# A nanobody against a DUF5675 protein from Orenia

The target, a DUF5675 domain-containing protein from Orenia (possibly one domain of it): MNEIRVIRKEESEESILGEIYVDGEKVGYTLERTWKNNLPNESCIPPGEYKAFIKKKETSRWSYDVIQLEDVFKRTAIQIHVGNYPDDTQGCILVGKGKGKDAVWSSRDAFEELMSKIDSEELKVIVEYDNKKKRG

The starting nanobody: QVKLEESGGGLVQAGRSLRLSCAASEHFSIFYQIGWFRQAPGKERESVAVIRVDKDSTSYADSVKGRFTISRDNAKKTLYLQMNSLKPEDTAVYYCAADVKYPGGRSSWGQGTQVTVSS

Backbone model:
């Protein structure tokens, strides 16, 4: 089983920037929308541990395979996919090799690296906040 | 392949100005975003100033806001960074970078230009 860990680090009015790891190894950064009470199409998802699977491009709206999370409370089609800004997502998790203000960079390169490190059909995605930023 | 080439770096006294240029091999319309990053010794590379091409909007790191101005000349395929009121902490290698379109496309990076700000 591969473990993907998303650690939410910085929040602004527009986005949450974080870091993404596969089996303890950092791949890059993440970008999500801010928390809006789990509202579909507006909010990031609740923190937690989610089973996930590779959604093949043949059954998807994407021209490439994506990671899809299962059983996200009151949400559907929550995925990790390519994109750079909050308006490229409706609550999914975007990845990048670099970060900027409310943005990630080199999203396709980051996503390809992420996918290259997945070698199991059993996959979980953990979404959590960084405890080091409690006072900040 | 998009090629990016920075110029205009050098040694400059604190309080003075410097203008960086980045020549692109392609028209800016193929980019989703283009901008400047910098990396000081022992530090992570950080975003400095970015143009989001599809929105024609700019953003700046808090540390440079009000002092630096990003601009572009589409006809010359050139990106600029006007750096005013330079401080020693602005010392870094400055990189031009661009993401090519199709959501979150691949990045192209320049080789970097050194900016050194002395007291």
């Amino acid at each position: 089983m591969n473990e993907i860990r998303v650690i939410r680090k910085e929040e602004s009015e527009e986005s949450i920037l974080g870091e993404i790891y596969v089996d303890g190894e950092k791949v890059g950064y993440t970008l999500e929308r801010t928390w809006k009470n789990n509202l579909p199409n507006e909010s990031c998802i609740p923190p937690g541990e989610y089973k996930a699977f590779i959604k093949k491009k043949e059954t998807s709206r994407w021209s490439y395979d994506v990671i899809q999370l299962e059983d996200v409370f009151k949400r559907t089609a929550i995925q990790i996919h390519v994109g750079n800004y909050p308006d490229d997502t409706q609550g999914c998790i975007l990845v990048g090799k670099g970060k900027g203000k409310d943005a990630v960079w080199s999203s396709r390169d980051a996503f390809e690296e992420l996918m290259s490190k997945i070698d199991s059909e059993e996959l979980k995605v953990i979404v959590e906040y960084d405890n080091k930023k409690k006072r900040g | 392949q998009v090629k990016l080439e920075e110029s205009g770096g050098g040694l400059v006294q604190a309080g003075r100005s410097l203008r960086l240029s980045c020549a692109a091999s392609e028209h800016f319309s193929i980019f989703y975003q283009i901008g400047w990053f910098r990396q000081a010794p022992g530090k992570e590379r950080e975003s400095v100033a970015v143009i989001r091409v599809d929105k024609d909007s700019t953003s700046y790191a808090d540390s440079v806001k009000g002092r630096f101005t990003i601009s572009r000349d589409n006809a010359k395929k050139t990106l600029y960074l006007q750096m005013n009121s330079l401080k020693p902490e602005d010392t870094a290698v400055y990189y031009c970078a661009a993401d090519v379109k199709y959501p979150g496309g691949r990045s192209s990076w320049g080789q970097g230009t050194q900016v050194t700000v002395s007291s």

The site took in a target loop bearing N84, Y85, D87 and D88, a strand carrying V104 and W105, and, just past S106, a helix with R108, D109 and E112. The binder met it with all three CDR loops and part of its framework. Numbering is sequential along each chain, not by an antibody scheme.

All structures here came from models, and every effect on binding was computed from them, not measured. Each round altered the baseline, meaning the best design so far. Swapped residues are always the binder's.

## CDR1 and CDR3 around target N84 and W105

Round 1 combined Y32→I, I34→L, D99→N and S107→P. In CDR1, Y32 had rested against target N84 and Y85 and hydrogen-bonded to target D88, while I34 grazed target W105. In CDR3, D99 had hydrogen-bonded to target N84 and the target S106 backbone, and S107 also bonded to target S106. The variant was predicted to bind far worse, and could not be placed reliably. Losing a charge and two hydroxyls may have stripped out polar contacts, but no one swap could be blamed.

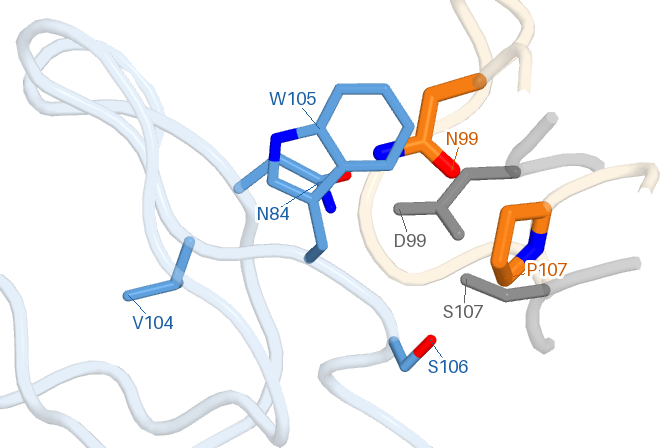
D99→N and S107→P near target N84, V104, W105 and S106, with old side chains gray, new ones orange and target residues blue. Only one of the repeated predictions is pictured each time, with dashes for its possible hydrogen bonds; the discussion ignores those that don't recur across predictions.

Round 2 tested Q33→V alone. This CDR1 glutamine had lain against target Y85 and W105, hydrogen-bonding to target Y85 and the target V104 backbone. The swap was predicted to be harmful. Valine only brushed the site, and binder A97 and D99 lost their contact with target W105. The position probably needed glutamine's reach and polar tip.

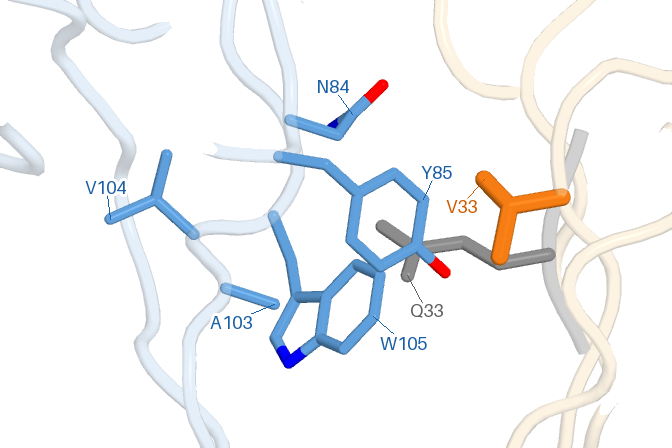
Q33→V beside target N84, Y85, V104 and W105.

Round 3 brought D54→S and K55→R in CDR2 and G104→D in CDR3. D54 had no lasting contact, K55 formed a salt bridge with target D87, and G104 skimmed target V82 and R108. This design was predicted to bind better and became the baseline. R55 kept the bridge, the backbones of binder P103 and D104 hydrogen-bonded to target R108, and binder Y102 engaged target V82 and N84. A better-seated CDR3 was a plausible cause, though the swaps were not separated.

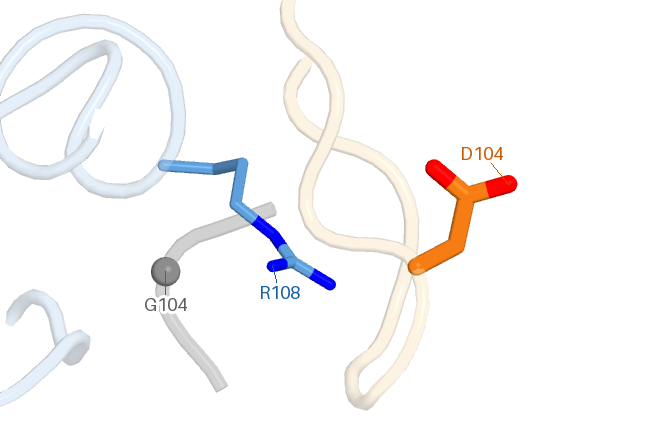
G104→D near target R108, with the old binder overlaid on the new pose.

Round 4 made I30→T, Y32→N, D99→E and S107→A. I30 had no steady partner, Y32 touched target N84, Y85 and D88, D99 met target N84, W105 and S106, and S107 bonded to target S106. The result was superior by the score, so all four swaps were carried forward. N32 hydrogen-bonded to target N84, E99 preserved aspartate's contacts, and A107 touched target S106 without a hydrogen bond. Glutamate's extra length may have fitted more comfortably, but the contacts did not clearly explain the gain.

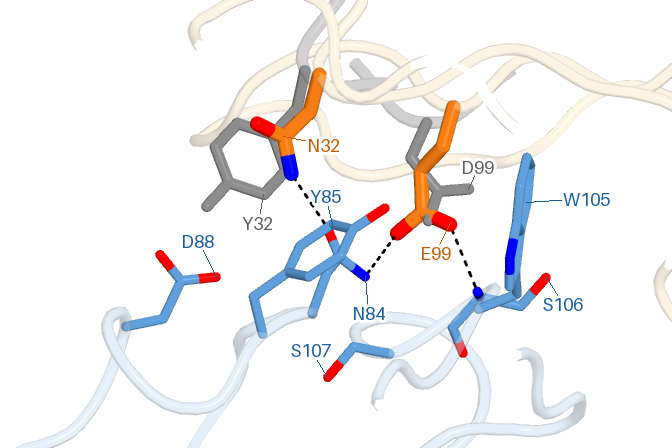
D99→E and Y32→N among target N84, Y85, D88, W105 and S106.

## CDR3 and the target helix

Round 5 introduced N32→I, G35→R, G105→N and R106→D. N32 had bonded to target N84, and G35 and G105 lightly touched target W105 and R108, respectively. R106 lay along target R108 and formed salt bridges with target D109 and E112. Together the swaps were predicted to diminish binding sharply, leaving no trustworthy pose. An aspartate facing acidic residues was one likely problem, and crowding by R35 another.

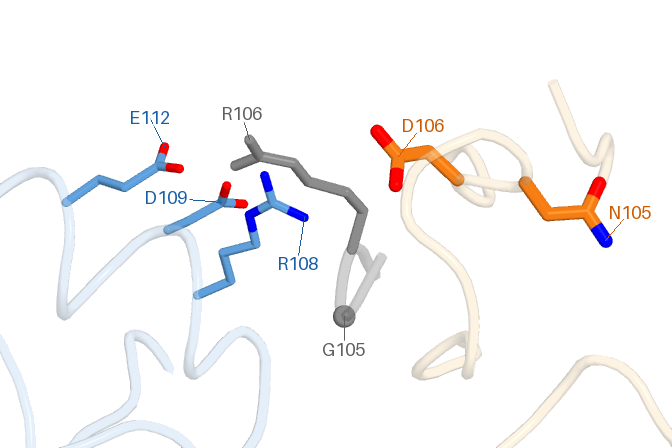
R106→D and G105→N near target R108, D109 and E112, with the variant overlaid on the earlier pose.

Round 6 changed only that CDR3 arginine, with its bridges to target D109 and E112, by R106→V. The variant was expected to be a weaker binder. Valine still touched target R108 but could form no salt bridges. Their value apparently outweighed any repulsion between the binder's arginine and the target's.

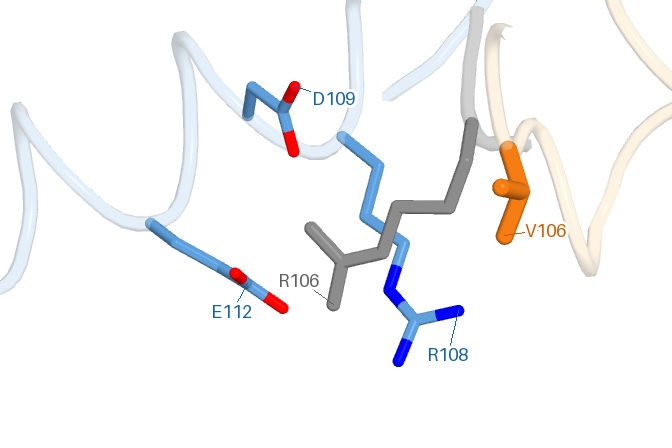
R106→V facing target R108, D109 and E112.

Round 7 joined E99→Q, P103→Y and A107→T in CDR3. E99 had bonded to target N84 and the target S106 backbone, P103's backbone bonded to target R108, and A107 sat against target S106. The design was far inferior by the score. Although T107 added hydrogen bonds to target S106, Q99 lost its own, and the backbone bonds from binder positions 103 and 104 to target R108 disappeared. The loop may have depended on the acid, on proline's rigidity, or on both.

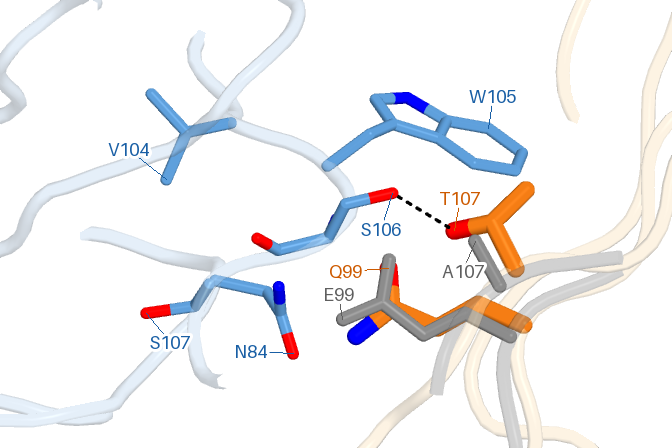
E99→Q and A107→T near target N84, W105 and S106.

## CDR1 and CDR2 along the target's acidic loop

Round 8 restored the original tyrosine with N32→Y, replacing a residue that hydrogen-bonded to target N84. The swap was predicted to be harmless but no real help, and the baseline kept N32. Tyrosine again touched target N84 and Y85 and bonded to target D88. Its broader contact brought no net benefit, suggesting that round 4's gain owed more to the other swaps.

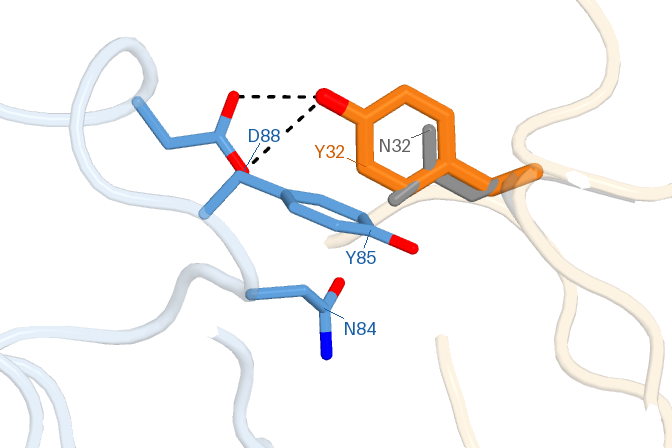
N32→Y beside target N84, Y85 and D88.

Round 9 comprised G35→W, R52→V, P103→W and D104→Q. G35 had grazed target W105, and the backbones of P103 and D104 bonded to target R108. R52, in CDR2, leaned on target Y85 and bridged to target D87 and D88. Binding was predicted to be much worse, and the model settled on no dependable complex. Lost charge pairing and the bulk of the tryptophans could each have contributed.

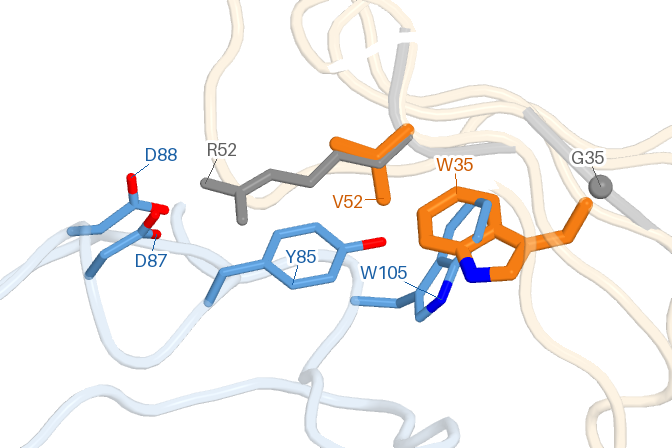
R52→V and G35→W near target Y85, D87, D88 and W105, with the variant superimposed on the earlier pose.

In round 10, the swaps were R52→F, A98→R and R106→K. Both arginines had paired with target acids, while A98 just reached target W105. A much weaker binder was expected, with its placement uncertain. Phenylalanine could not pair with target D87 or D88, and R98 may have disturbed the base of CDR3.

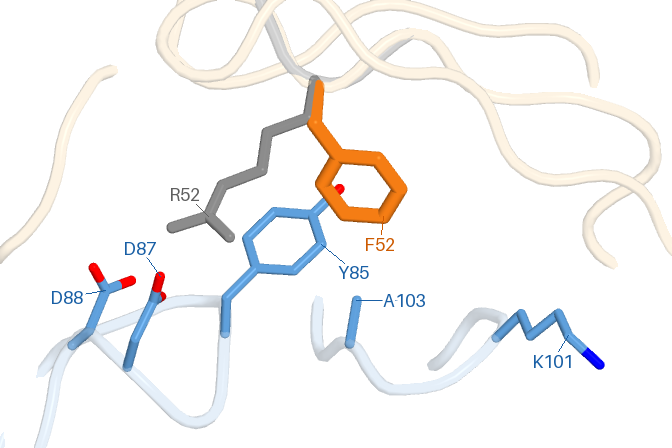
R52→F near target Y85, D87 and D88, with the variant overlaid on the earlier pose.

Round 11 tried I34→L, G35→R, R55→S and Y102→L. I34 and G35 had been marginal neighbors of target W105, R55 bridged to target D87, and Y102 touched target V82. The set was predicted to be very harmful and yielded no credible pose. Serine could not keep the bridge, and position 35 may have lacked room for arginine.

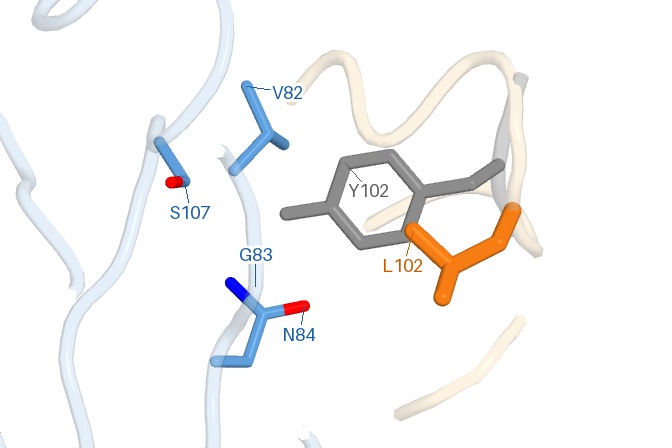
Y102→L near target V82, G83 and N84, with the variant superimposed on the earlier pose.

## The CDR3 loop between target V82 and E112

Round 12 made the single swap R106→F, at the arginine that paired with target D109 and E112. It was predicted to diminish binding greatly. Like valine, phenylalanine touched target R108 but left the acids unpartnered. Size evidently did not substitute for charge.

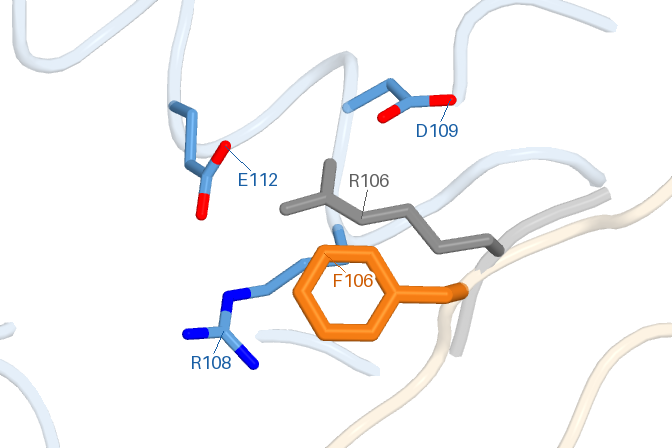
R106→F facing target R108, D109 and E112.

Round 13 tested G105→F, where the CDR3 glycine had only skimmed target R108. This swap was predicted to boost binding and entered the baseline. F105 nestled against target V82, G83 and N84, and its backbone hydrogen-bonded to the backbones of target S107 and R108. Binder E99 also gained a bond to the target S107 backbone. The ring probably covered surface that glycine had left unused, steadying the loop.

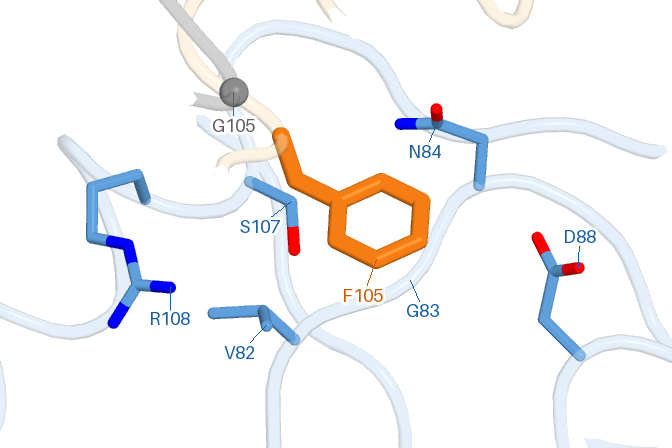
G105→F among target V82, G83, N84, S107 and R108.

Round 14 applied A97→V, F105→T and A107→Q. A97 had touched target W105, F105 covered target V82 to N84, and A107 adjoined target S106. The variant was predicted to bind far worse, with no reliable pose. Threonine probably could not replace the ring, and enlarging the alanines may have caused crowding.

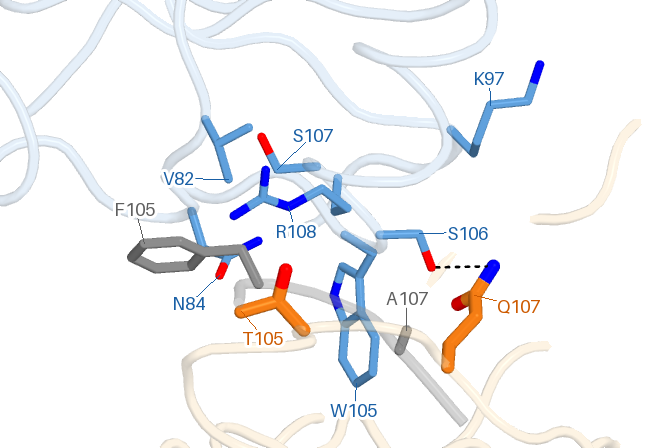
F105→T and A107→Q near target V82, N84, W105, S106 and R108.

Round 15 paired V53→I in CDR2 with V100→D and Y102→D in CDR3. Neither valine had a lasting target contact, and Y102 now only brushed target W62. By the score, the design was far inferior. None of the new residues held a contact, yet the backbone bonds from binder P103 and D104 to target R108 were lost. The added acids may have reshaped CDR3, so even residues with little contact could matter.

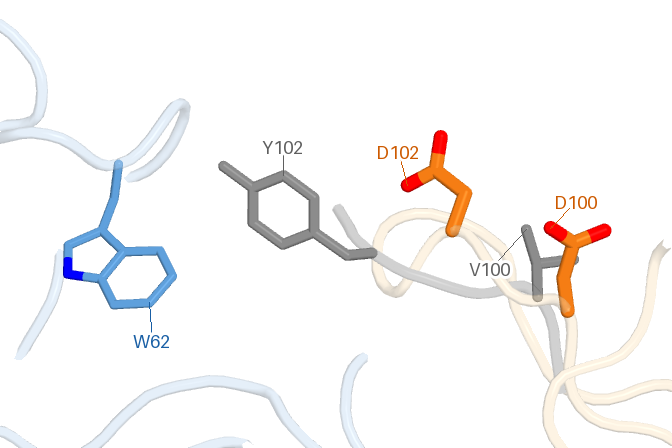
Y102→D and V100→D, shown with target W62.

## The center and flanks of the site

Round 16 grouped Q33→F, I34→F, G35→V and P103→T. Q33 had contacted target N84, Y85, V104 and W105, largely through hydrogen bonds. I34 and G35 grazed target W105, and P103's backbone bonded to target R108. The variant was expected to be a far weaker binder and could not be positioned with confidence. Phenylalanine, like valine earlier, lacked glutamine's polar tip, though the other swaps might have shared the blame.

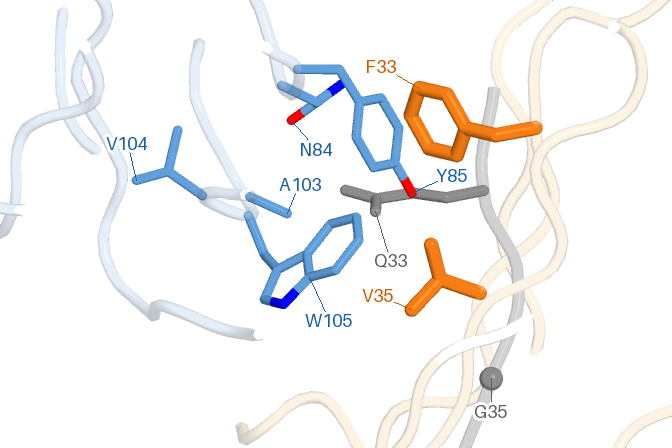
Q33→F and G35→V near target N84, Y85, V104 and W105.

Round 17 reversed a charge with E99→K. The glutamate had lain against target W105 and hydrogen-bonded to target N84 and the backbones of target S106 and S107. This swap alone was predicted to be severely harmful, and no dependable pose emerged. A carboxylate can accept hydrogen bonds from backbone amides, whereas lysine's amine can only donate them, which likely explained the loss.

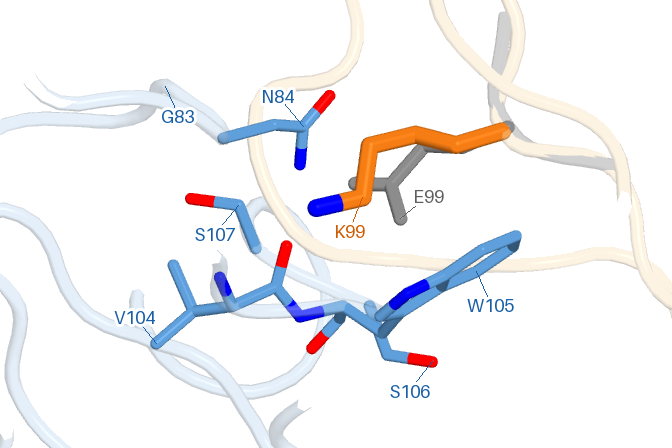
E99→K near target N84, W105, S106 and S107, with the variant overlaid on the earlier pose.

Round 18 combined R52→P, D104→Y and R106→K. R52 had touched target Y85 and bridged to target D87, D104's backbone bonded to target R108, and R106 paired with target D109 and E112. The design was predicted to bind much worse, its placement unresolved. Proline removed a charge and may have distorted CDR2. Lysine at 106 appeared only alongside swaps of R52, so its own effect stayed unknown.

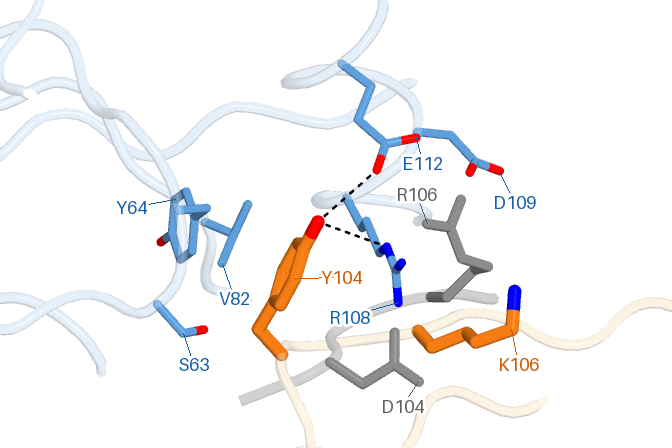
R106→K and D104→Y near target V82, R108, D109 and E112.

## The resulting interface

The best design came from round 13 and carried I30→T, Y32→N, D54→S, K55→R, D99→E, G104→D, G105→F and S107→A. It was predicted to bind far better than the start, with a confidently modelled interface.

Its sequence: QVKLEESGGGLVQAGRSLRLSCAASEHFSTFNQIGWFRQAPGKERESVAVIRVSRDSTSYADSVKGRFTISRDNAKKTLYLQMNSLKPEDTAVYYCAAEVKYPDFRASWGQGTQVTVSS

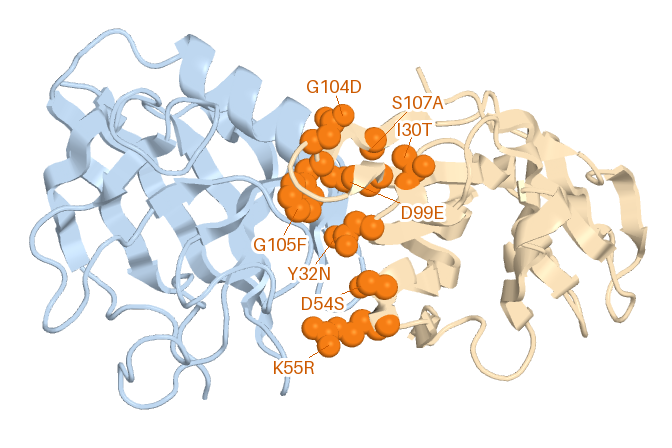
The whole final complex, with the target pale blue, the binder pale orange and side chains that differ from the start as orange spheres.

The predictions favored a polar center around target N84 and W105: glutamine at binder position 33 and an acid at 99, glutamate in the best design. Binder F37, V50 and A97 supplied nonpolar contact with target W105. On the flanks, the predictions favored arginine at binder 106 for target D109 and E112, and phenylalanine at binder 105 against target V82 to N84. These preferences at 33, 99, 105 and 106 had support from single swaps.

Grouped swaps suggested, less firmly, keeping positive residues at binder 52 and 55 for target D87, glycine at 35, and a CDR3 shape that offered its backbone to target R108. Binder position 32 accepted asparagine or tyrosine. The changes to avoid were hydrophobic residues at binder 33 or 106, lysine at 99, and probably bulk at 35 or extra acids at 100 and 102.